Target, an NAD(P)-binding protein from Lentzea: MLTRRALVIGTGLAGLATAYRLRRSDWDLVLVGGPAQCAFTRTADGLDAARRLGLRLDPDVTAVLRRSLGDSVSYRIDEVRALRPDDCGVTVTFTNGEDDWFDFVTEPDPGFDTSLALVAAEMLGDALDIFRATDEALRWWEENLRPLKGDLVESLAGHARHTW

Starting minibinder, 65 residues: MKLLWTIKFIVSNAMGDLDQLKQFAIDEASLHINELLPNEIGEIEIFQDDKGNAHLILRVYEKPQ

Predicted complex (target, then binder):
Amino acid sequence: MLTRRALVIGTGLAGLATAYRLRRSDWDLVLVGGPAQCAFTRTADGLDAARRLGLRLDPDVTAVLRRSLGDSVSYRIDEVRALRPDDCGVTVTFTNGEDDWFDFVTEPDPGFDTSLALVAAEMLGDALDIFRATDEALRWWEENLRPLKGDLVESLAGHARHTW
Amino acid sequence: MKLLWTIKFIVSNAMGDLDQLKQFAIDEASLHINELLPNEIGEIEIFQDDKGNAHLILRVYEKPQ
Repeated sequence: MLTRRALVIGTGLAGLATAYRLRRSDWDLVLVGGPAQCAFTRTADGLDAARRLGLRLDPDVTAVLRRSLGDSVSYRIDEVRALRPDDCGVTVTFTNGEDDWFDFVTEPDPGFDTSLALVAAEMLGDALDIFRATDEALRWWEENLRPLKGDLVESLAGHARHTW
Repeated sequence: MKLLWTIKFIVSNAMGDLDQLKQFAIDEASLHINELLPNEIGEIEIFQDDKGNAHLILRVYEKPQ
């Protein structure tokens, strides 16, 4: 059985959480996105909102995830220009014209706070482990994540309207 | 010094000229270096591939006792 290859679009907390979960299922991973400095800025805003809501967070969950992933992930500072699905996977074209092929491509929502990012990543990894077909896994994942997004966003909106 | 872990980055040549690519890579590595533990030292290697992308390898070592 060949190792499955995944592209994660986004190098912030949600992308790292997704990579962390998928690595435990032996996916080969590439993360693509802009410089991490921009991702840290958005993450810092999210962490401030979580702190004001009384959620306990380690100050450096992102750094923990990066150290845990180590050299098992390739980080590409680039952007995706095109995605071309086929029967078995996705051909990705980067902005410099390079093509690569992945069994699976996902773009986690960069607006997720730490809690939702971790839950979404765990559910995605579980779905991909359970279902043979990636499109079936994604449908299950989206259906089961949708209620949690609504509940969490509604709770944060009640507290975060003063800070976002 | 004992090598603890390595992180590898590739900066696409679409991001600018070589000096800009190197700066992007250095800025990315600096974020990780700023989060090193007190007993760790980071070293950076930067090179360009045959397609013009800039590669950065950050190697993190444990300080000697």

The site combined an exposed target strand, around Tyr75 and Ile77, with helices bearing Pro35, Arg66 and Arg67. The binder's first strand paired with the target strand, the following loop reached the target's Asp78, Thr95 and Asn96, and the binder's first helix lay against the helical patch.

All structures and binding outcomes here were predicted from computer models, and none was measured. Each variant carried mutations in the template, the best binder so far.

## Variant 1: E28D

Per the model, binding after E28D moved downward. Binder Glu28 had hydrogen-bonded to the backbone of target Ala36 and packed against Ile77. Aspartate, one carbon shorter, may have lacked the reach, although the variant could not be placed reliably.

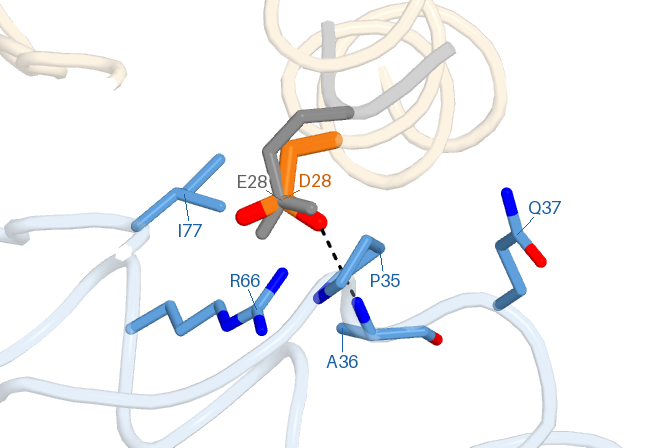
E28D near target Ala36 and Ile77, with the old side chain gray, the new one orange and target residues blue. These views use one predicted model apiece and draw its polar contacts as dashes; some don't hold up in repeat predictions, and the text doesn't count them.

## Variant 2: A14L

A14L was a predicted downgrade. Binder Ala14 had rested against target Thr95 and Asn96. The leucine variant found no dependable binding position, perhaps because this loop had little room for a larger side chain.

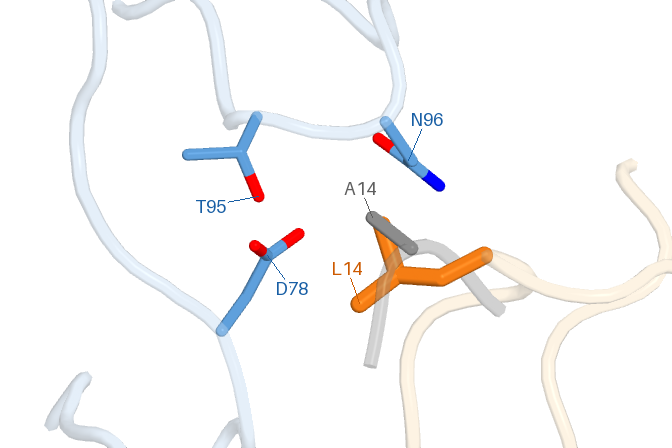
A14L beside target Asp78, Thr95 and Asn96.

## Variant 3: I10P and E35L

Predicted affinity following I10P and E35L decreased sharply, and the complex became uncertain. Binder Ile10 had made backbone hydrogen bonds with target Tyr75 and Ile77, while Glu35 had sat near the like-charged target Asp60. Proline lacks a backbone NH and disrupts strand pairing, making it the likelier cause, though neither mutation was isolated.

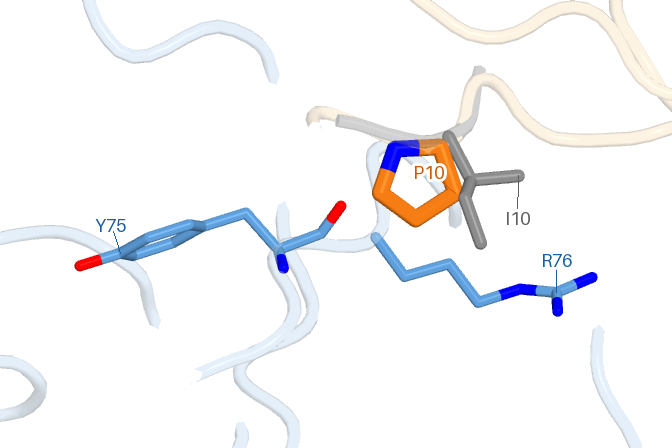
I10P laid onto the template's pose, near target Tyr75 and Arg76.

## Variant 4: W5Y and L37D

With W5Y and L37D, modeled binding deteriorated. Binder Trp5 had packed against target Arg67, which Leu37 only grazed. No reliable arrangement emerged, and this variant alone could not separate the smaller ring from the added charge.

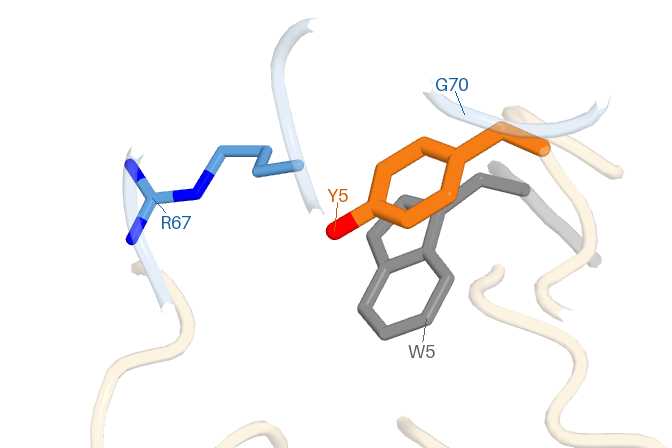
W5Y near target Arg67 and Gly70.

## Variant 5: L31F

The call for L31F was that predicted binding stayed about flat. Binder Leu31 had no consistent target contact, whereas phenylalanine reached target Arg42. The extra contact brought no clear benefit, and the template kept leucine.

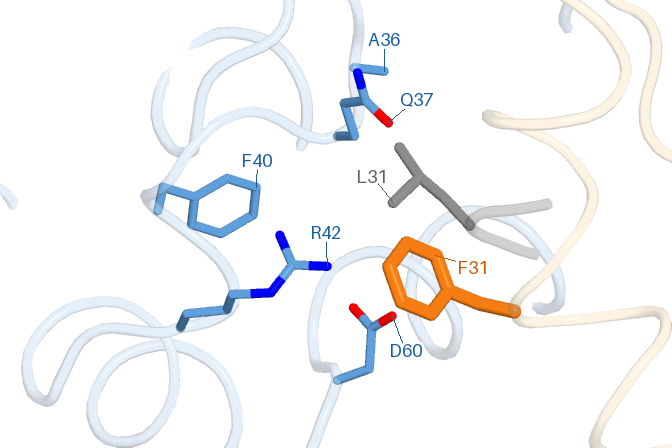
L31F near target Phe40, Arg42 and Asp60.

## Variant 6: S12H and D27K

Modeled binding after S12H and D27K moved far downward, leaving no trustworthy complex. Binder Ser12 had paired with the backbone of target Ile77 and hydrogen-bonded to Asp78, while Asp27 had no regular partner. Histidine may have crowded the end of the strand, or lysine may have been unwelcome near the target's arginines.

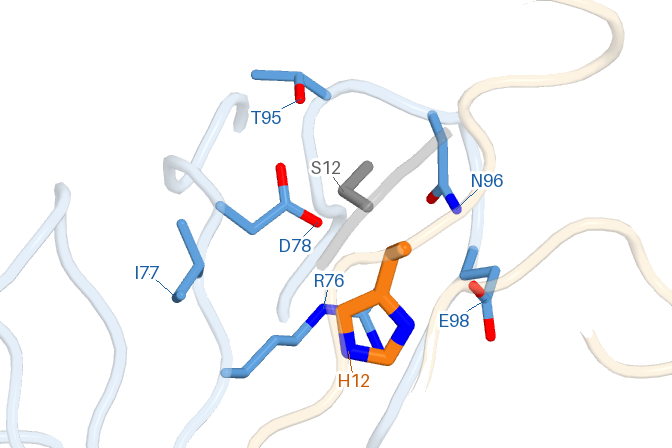
S12H laid onto the template's pose, near target Ile77, Asp78 and Asn96.

## Variant 7: L31S

L31S amounted to a downgrade in predicted binding, with the binder's placement uncertain. Lost contacts could not explain this, since binder Leu31 had no stable ones. Because phenylalanine was tolerated, the position may have needed hydrophobic bulk to support the helix.

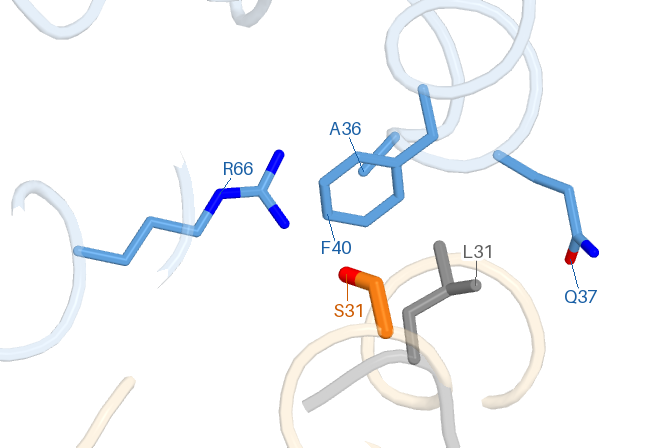
L31S laid onto the template's pose, near target Gln37, Phe40 and Arg66.

## Variant 8: A14L and E35V

Computed affinity following A14L and E35V decreased, again without a dependable complex. Valine removed the binder's negative charge near target Asp60, but this did not rescue leucine beside target Thr95 and Asn96. A14L had already been unfavorable alone, so valine's own effect remained unclear.

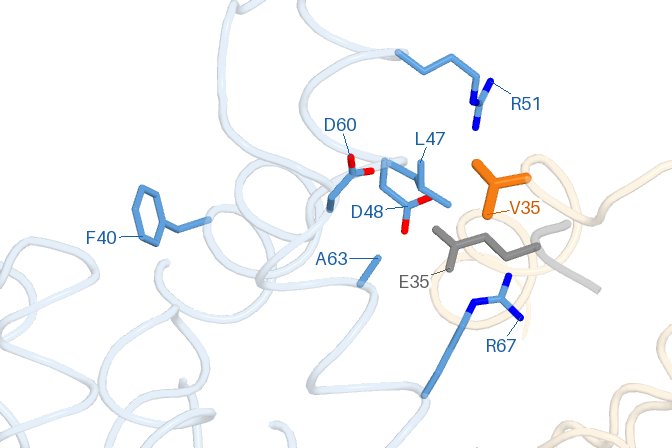
E35V near target Asp60, Ala63 and Arg67.

## Variant 9: W5Y

With W5Y alone, predicted binding improved greatly, and this variant became the template. Binder Tyr5 packed against target Arg67 as tryptophan had, so the contacts did not explain the size of the gain. The smaller ring and its hydroxyl may have suited arginine better. The result also implicated L37D in the decline of variant 4.

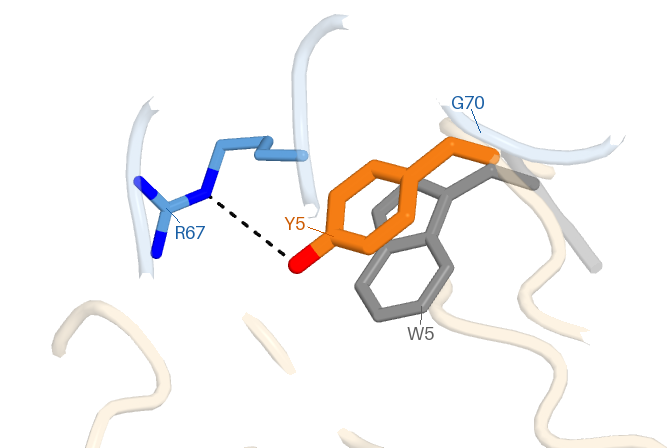
W5Y beside target Arg67 and Gly70.

## Variant 10: H32F

For H32F, the prediction was that binding went down. Binder His32 had packed against target Ala63 and Arg66 and hydrogen-bonded to Arg66. Phenylalanine touched Arg66 and Tyr75 but could not supply that bond. The binder's Tyr5 also lost target Arg67, and its Thr6 lost a backbone bond to target Asp71, suggesting that the neighboring strand had shifted.

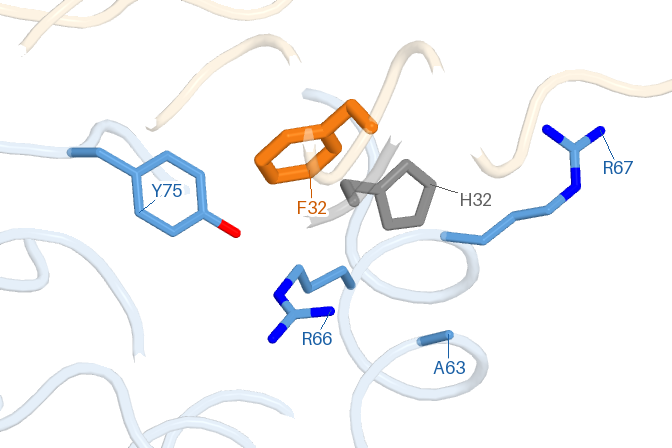
H32F among target Ala63, Arg66, Arg67 and Tyr75.

## Variant 11: D27S

Per the model, binding after D27S moved neither clearly up nor down. Neither side chain held a lasting target contact, so the charge appeared dispensable at this stage. The template retained Asp27.

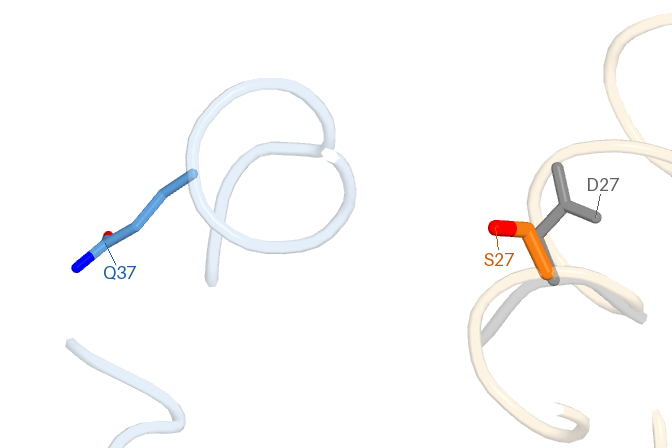
D27S near target Gln37.

## Variant 12: N53Q

N53Q was a large predicted downgrade. Binder Gln53 kept asparagine's hydrogen bond to target Glu98, but binder Asn13 lost its bond to target Asn96, and binder Glu28 left target Ile77. The extra carbon may have displaced this end of the interface, which new packing around target Pro35 did not offset.

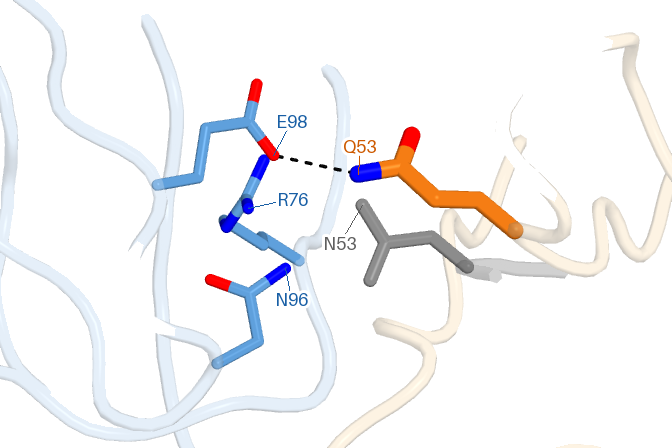
N53Q near target Arg76, Asn96 and Glu98.

## Variant 13: I7F and N53M

Predicted affinity following I7F and N53M fell steeply, and no reliable complex formed in the model. Binder Ile7 had fitted against target Arg66 and Tyr75, where phenylalanine may have been too bulky. Methionine also removed the amide with which binder Asn53 had bonded to target Glu98. Either mutation could have been responsible.

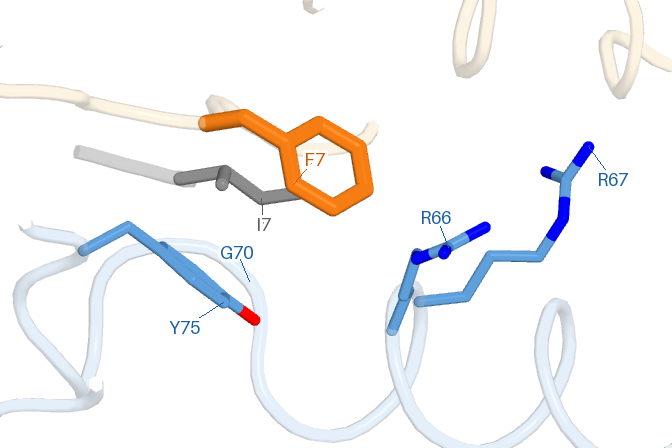
I7F among target Arg66, Gly70 and Tyr75.

## Variant 14: E40K

With E40K, computed binding deteriorated severely. Binder Glu40, on the second strand, had formed a salt bridge with target Arg67. Reversing the charge probably turned attraction into repulsion, though the variant's position was too uncertain to show this.

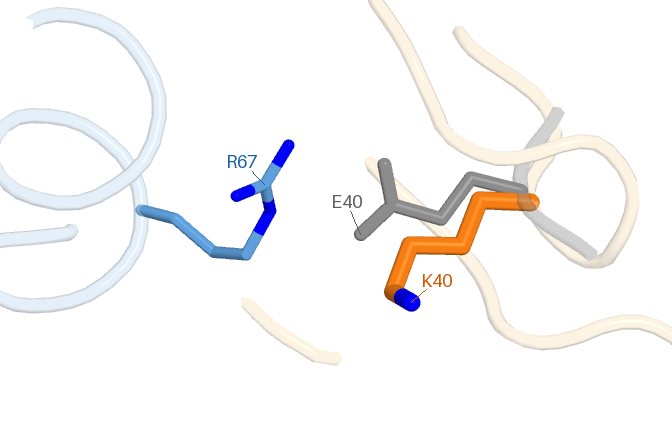
E40K laid onto the template's pose, near target Arg67.

## Variant 15: I10E and E35D

The call for I10E with E35D was lower predicted binding. Binder Glu10 preserved strand pairing and gained a salt bridge to target Arg76, but approached the negative target Glu98. Binder Asp35 lost glutamate's packing against target Pro59 while staying close to Asp60. These costs may together have outweighed the new bridge.

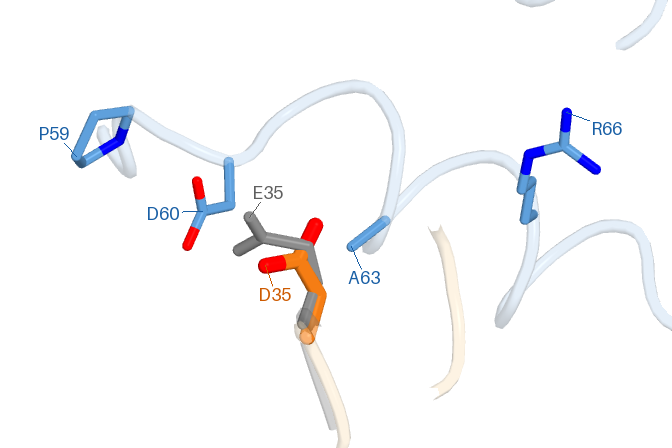
E35D near target Pro59, Asp60 and Ala63.

## Variant 16: I10L and E28D

Modeled binding after I10L and E28D moved downward. Binder Leu10 kept the backbone bonds and added packing against target Arg76. Binder Asp28 left target Ile77 for salt bridges with Arg42 and Arg66, while the binder's Asn13 and His32 lost their hydrogen bonds to the target. The decline echoed E28D alone, though leucine could have contributed.

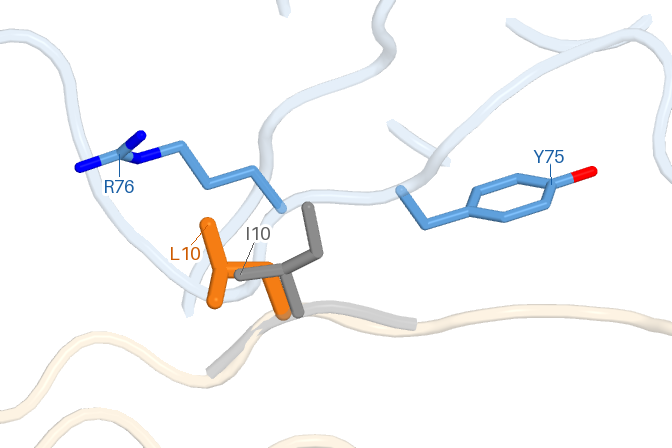
I10L beside target Tyr75 and Arg76.

## Variant 17: F24M and E28M

F24M with E28M was a predicted upgrade and became the template, retaining Tyr5. Binder Met24 maintained phenylalanine's packing against target Pro35. Binder Met28 kept the contact with target Ile77 and added Cys38. Flexible, uncharged side chains plausibly suited this nonpolar patch, although the gain could not be assigned to either mutation.

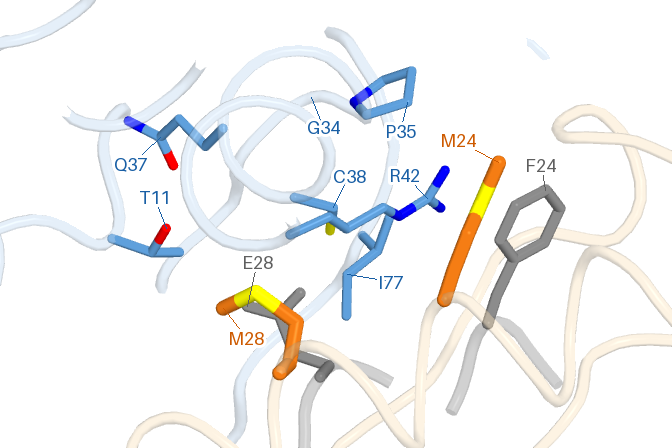
F24M and E28M near target Pro35, Cys38 and Ile77.

## Variant 18: T6E and H32F

Predicted affinity following T6E and H32F decreased. Binder Thr6 had shared a backbone hydrogen bond with target Asp71, which Glu6 only brushed. Binder Phe32 again gave up the hydrogen bond to target Arg66, and binder Tyr5 moved from target Arg67 toward Asp71.

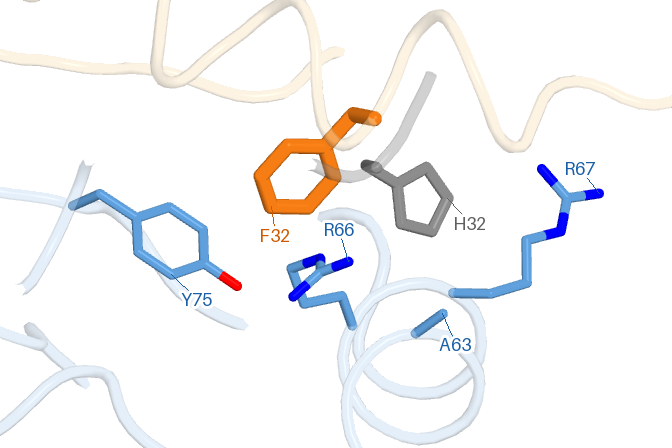
H32F near target Ala63, Arg66 and Tyr75.

## Variant 19: H32F

With H32F alone, modeled binding deteriorated versus the methionine-bearing template. As in variant 10, phenylalanine touched target Tyr75, while the binder lost its Tyr5 and Ile7 packing against target Arg67 and Arg66. The backbone bond to target Asp71 vanished even with binder Thr6 present, so T6E was not needed to explain that loss in variant 18.

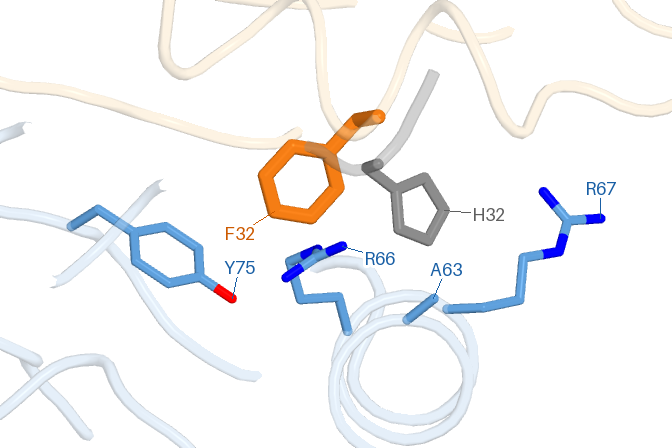
H32F beside target Arg66, Arg67 and Tyr75.

## The final design and the target's preferences

The best design was variant 17, carrying W5Y, F24M and E28M: MKLLYTIKFIVSNAMGDLDQLKQMAIDMASLHINELLPNEIGEIEIFQDDKGNAHLILRVYEKPQ

Its predicted binding was far better than that of the starting design, and its interface was modeled with confidence. Binder Tyr5 both packed against and hydrogen-bonded to target Arg67. The binder's Asp27 formed a salt bridge with target Arg42, and its Leu31 touched target Thr41.

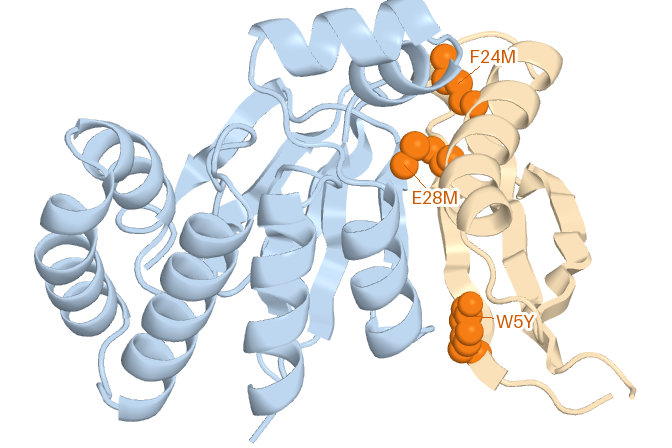
The final complex, with the target pale blue, the binder pale orange and side chains that differ from the start as orange spheres.

The predictions favored a binder whose residues 6 to 12 paired with the target backbone at Asp71, Tyr75 and Ile77. Around target Arg67, they favored tyrosine at binder position 5, leucine at 37 and glutamate at 40. Histidine at 32 suited target Arg66, and methionines at 24 and 28 together suited target Pro35, Cys38 and Ile77. Hydrophobic bulk was preferred at binder position 31, and the short Ala14 and Asn53 near target Asn96.

The predictions disfavored enlarging binder positions 14 or 53, placing aspartate at 28 or 37, serine at 31 or phenylalanine at 32, and reversing the charge at 40. Proline at 10 and bulkier residues at 7 or 12 were suspect, though tested only alongside other mutations. New salt bridges did not ensure better predicted binding when existing packing and hydrogen bonds were lost.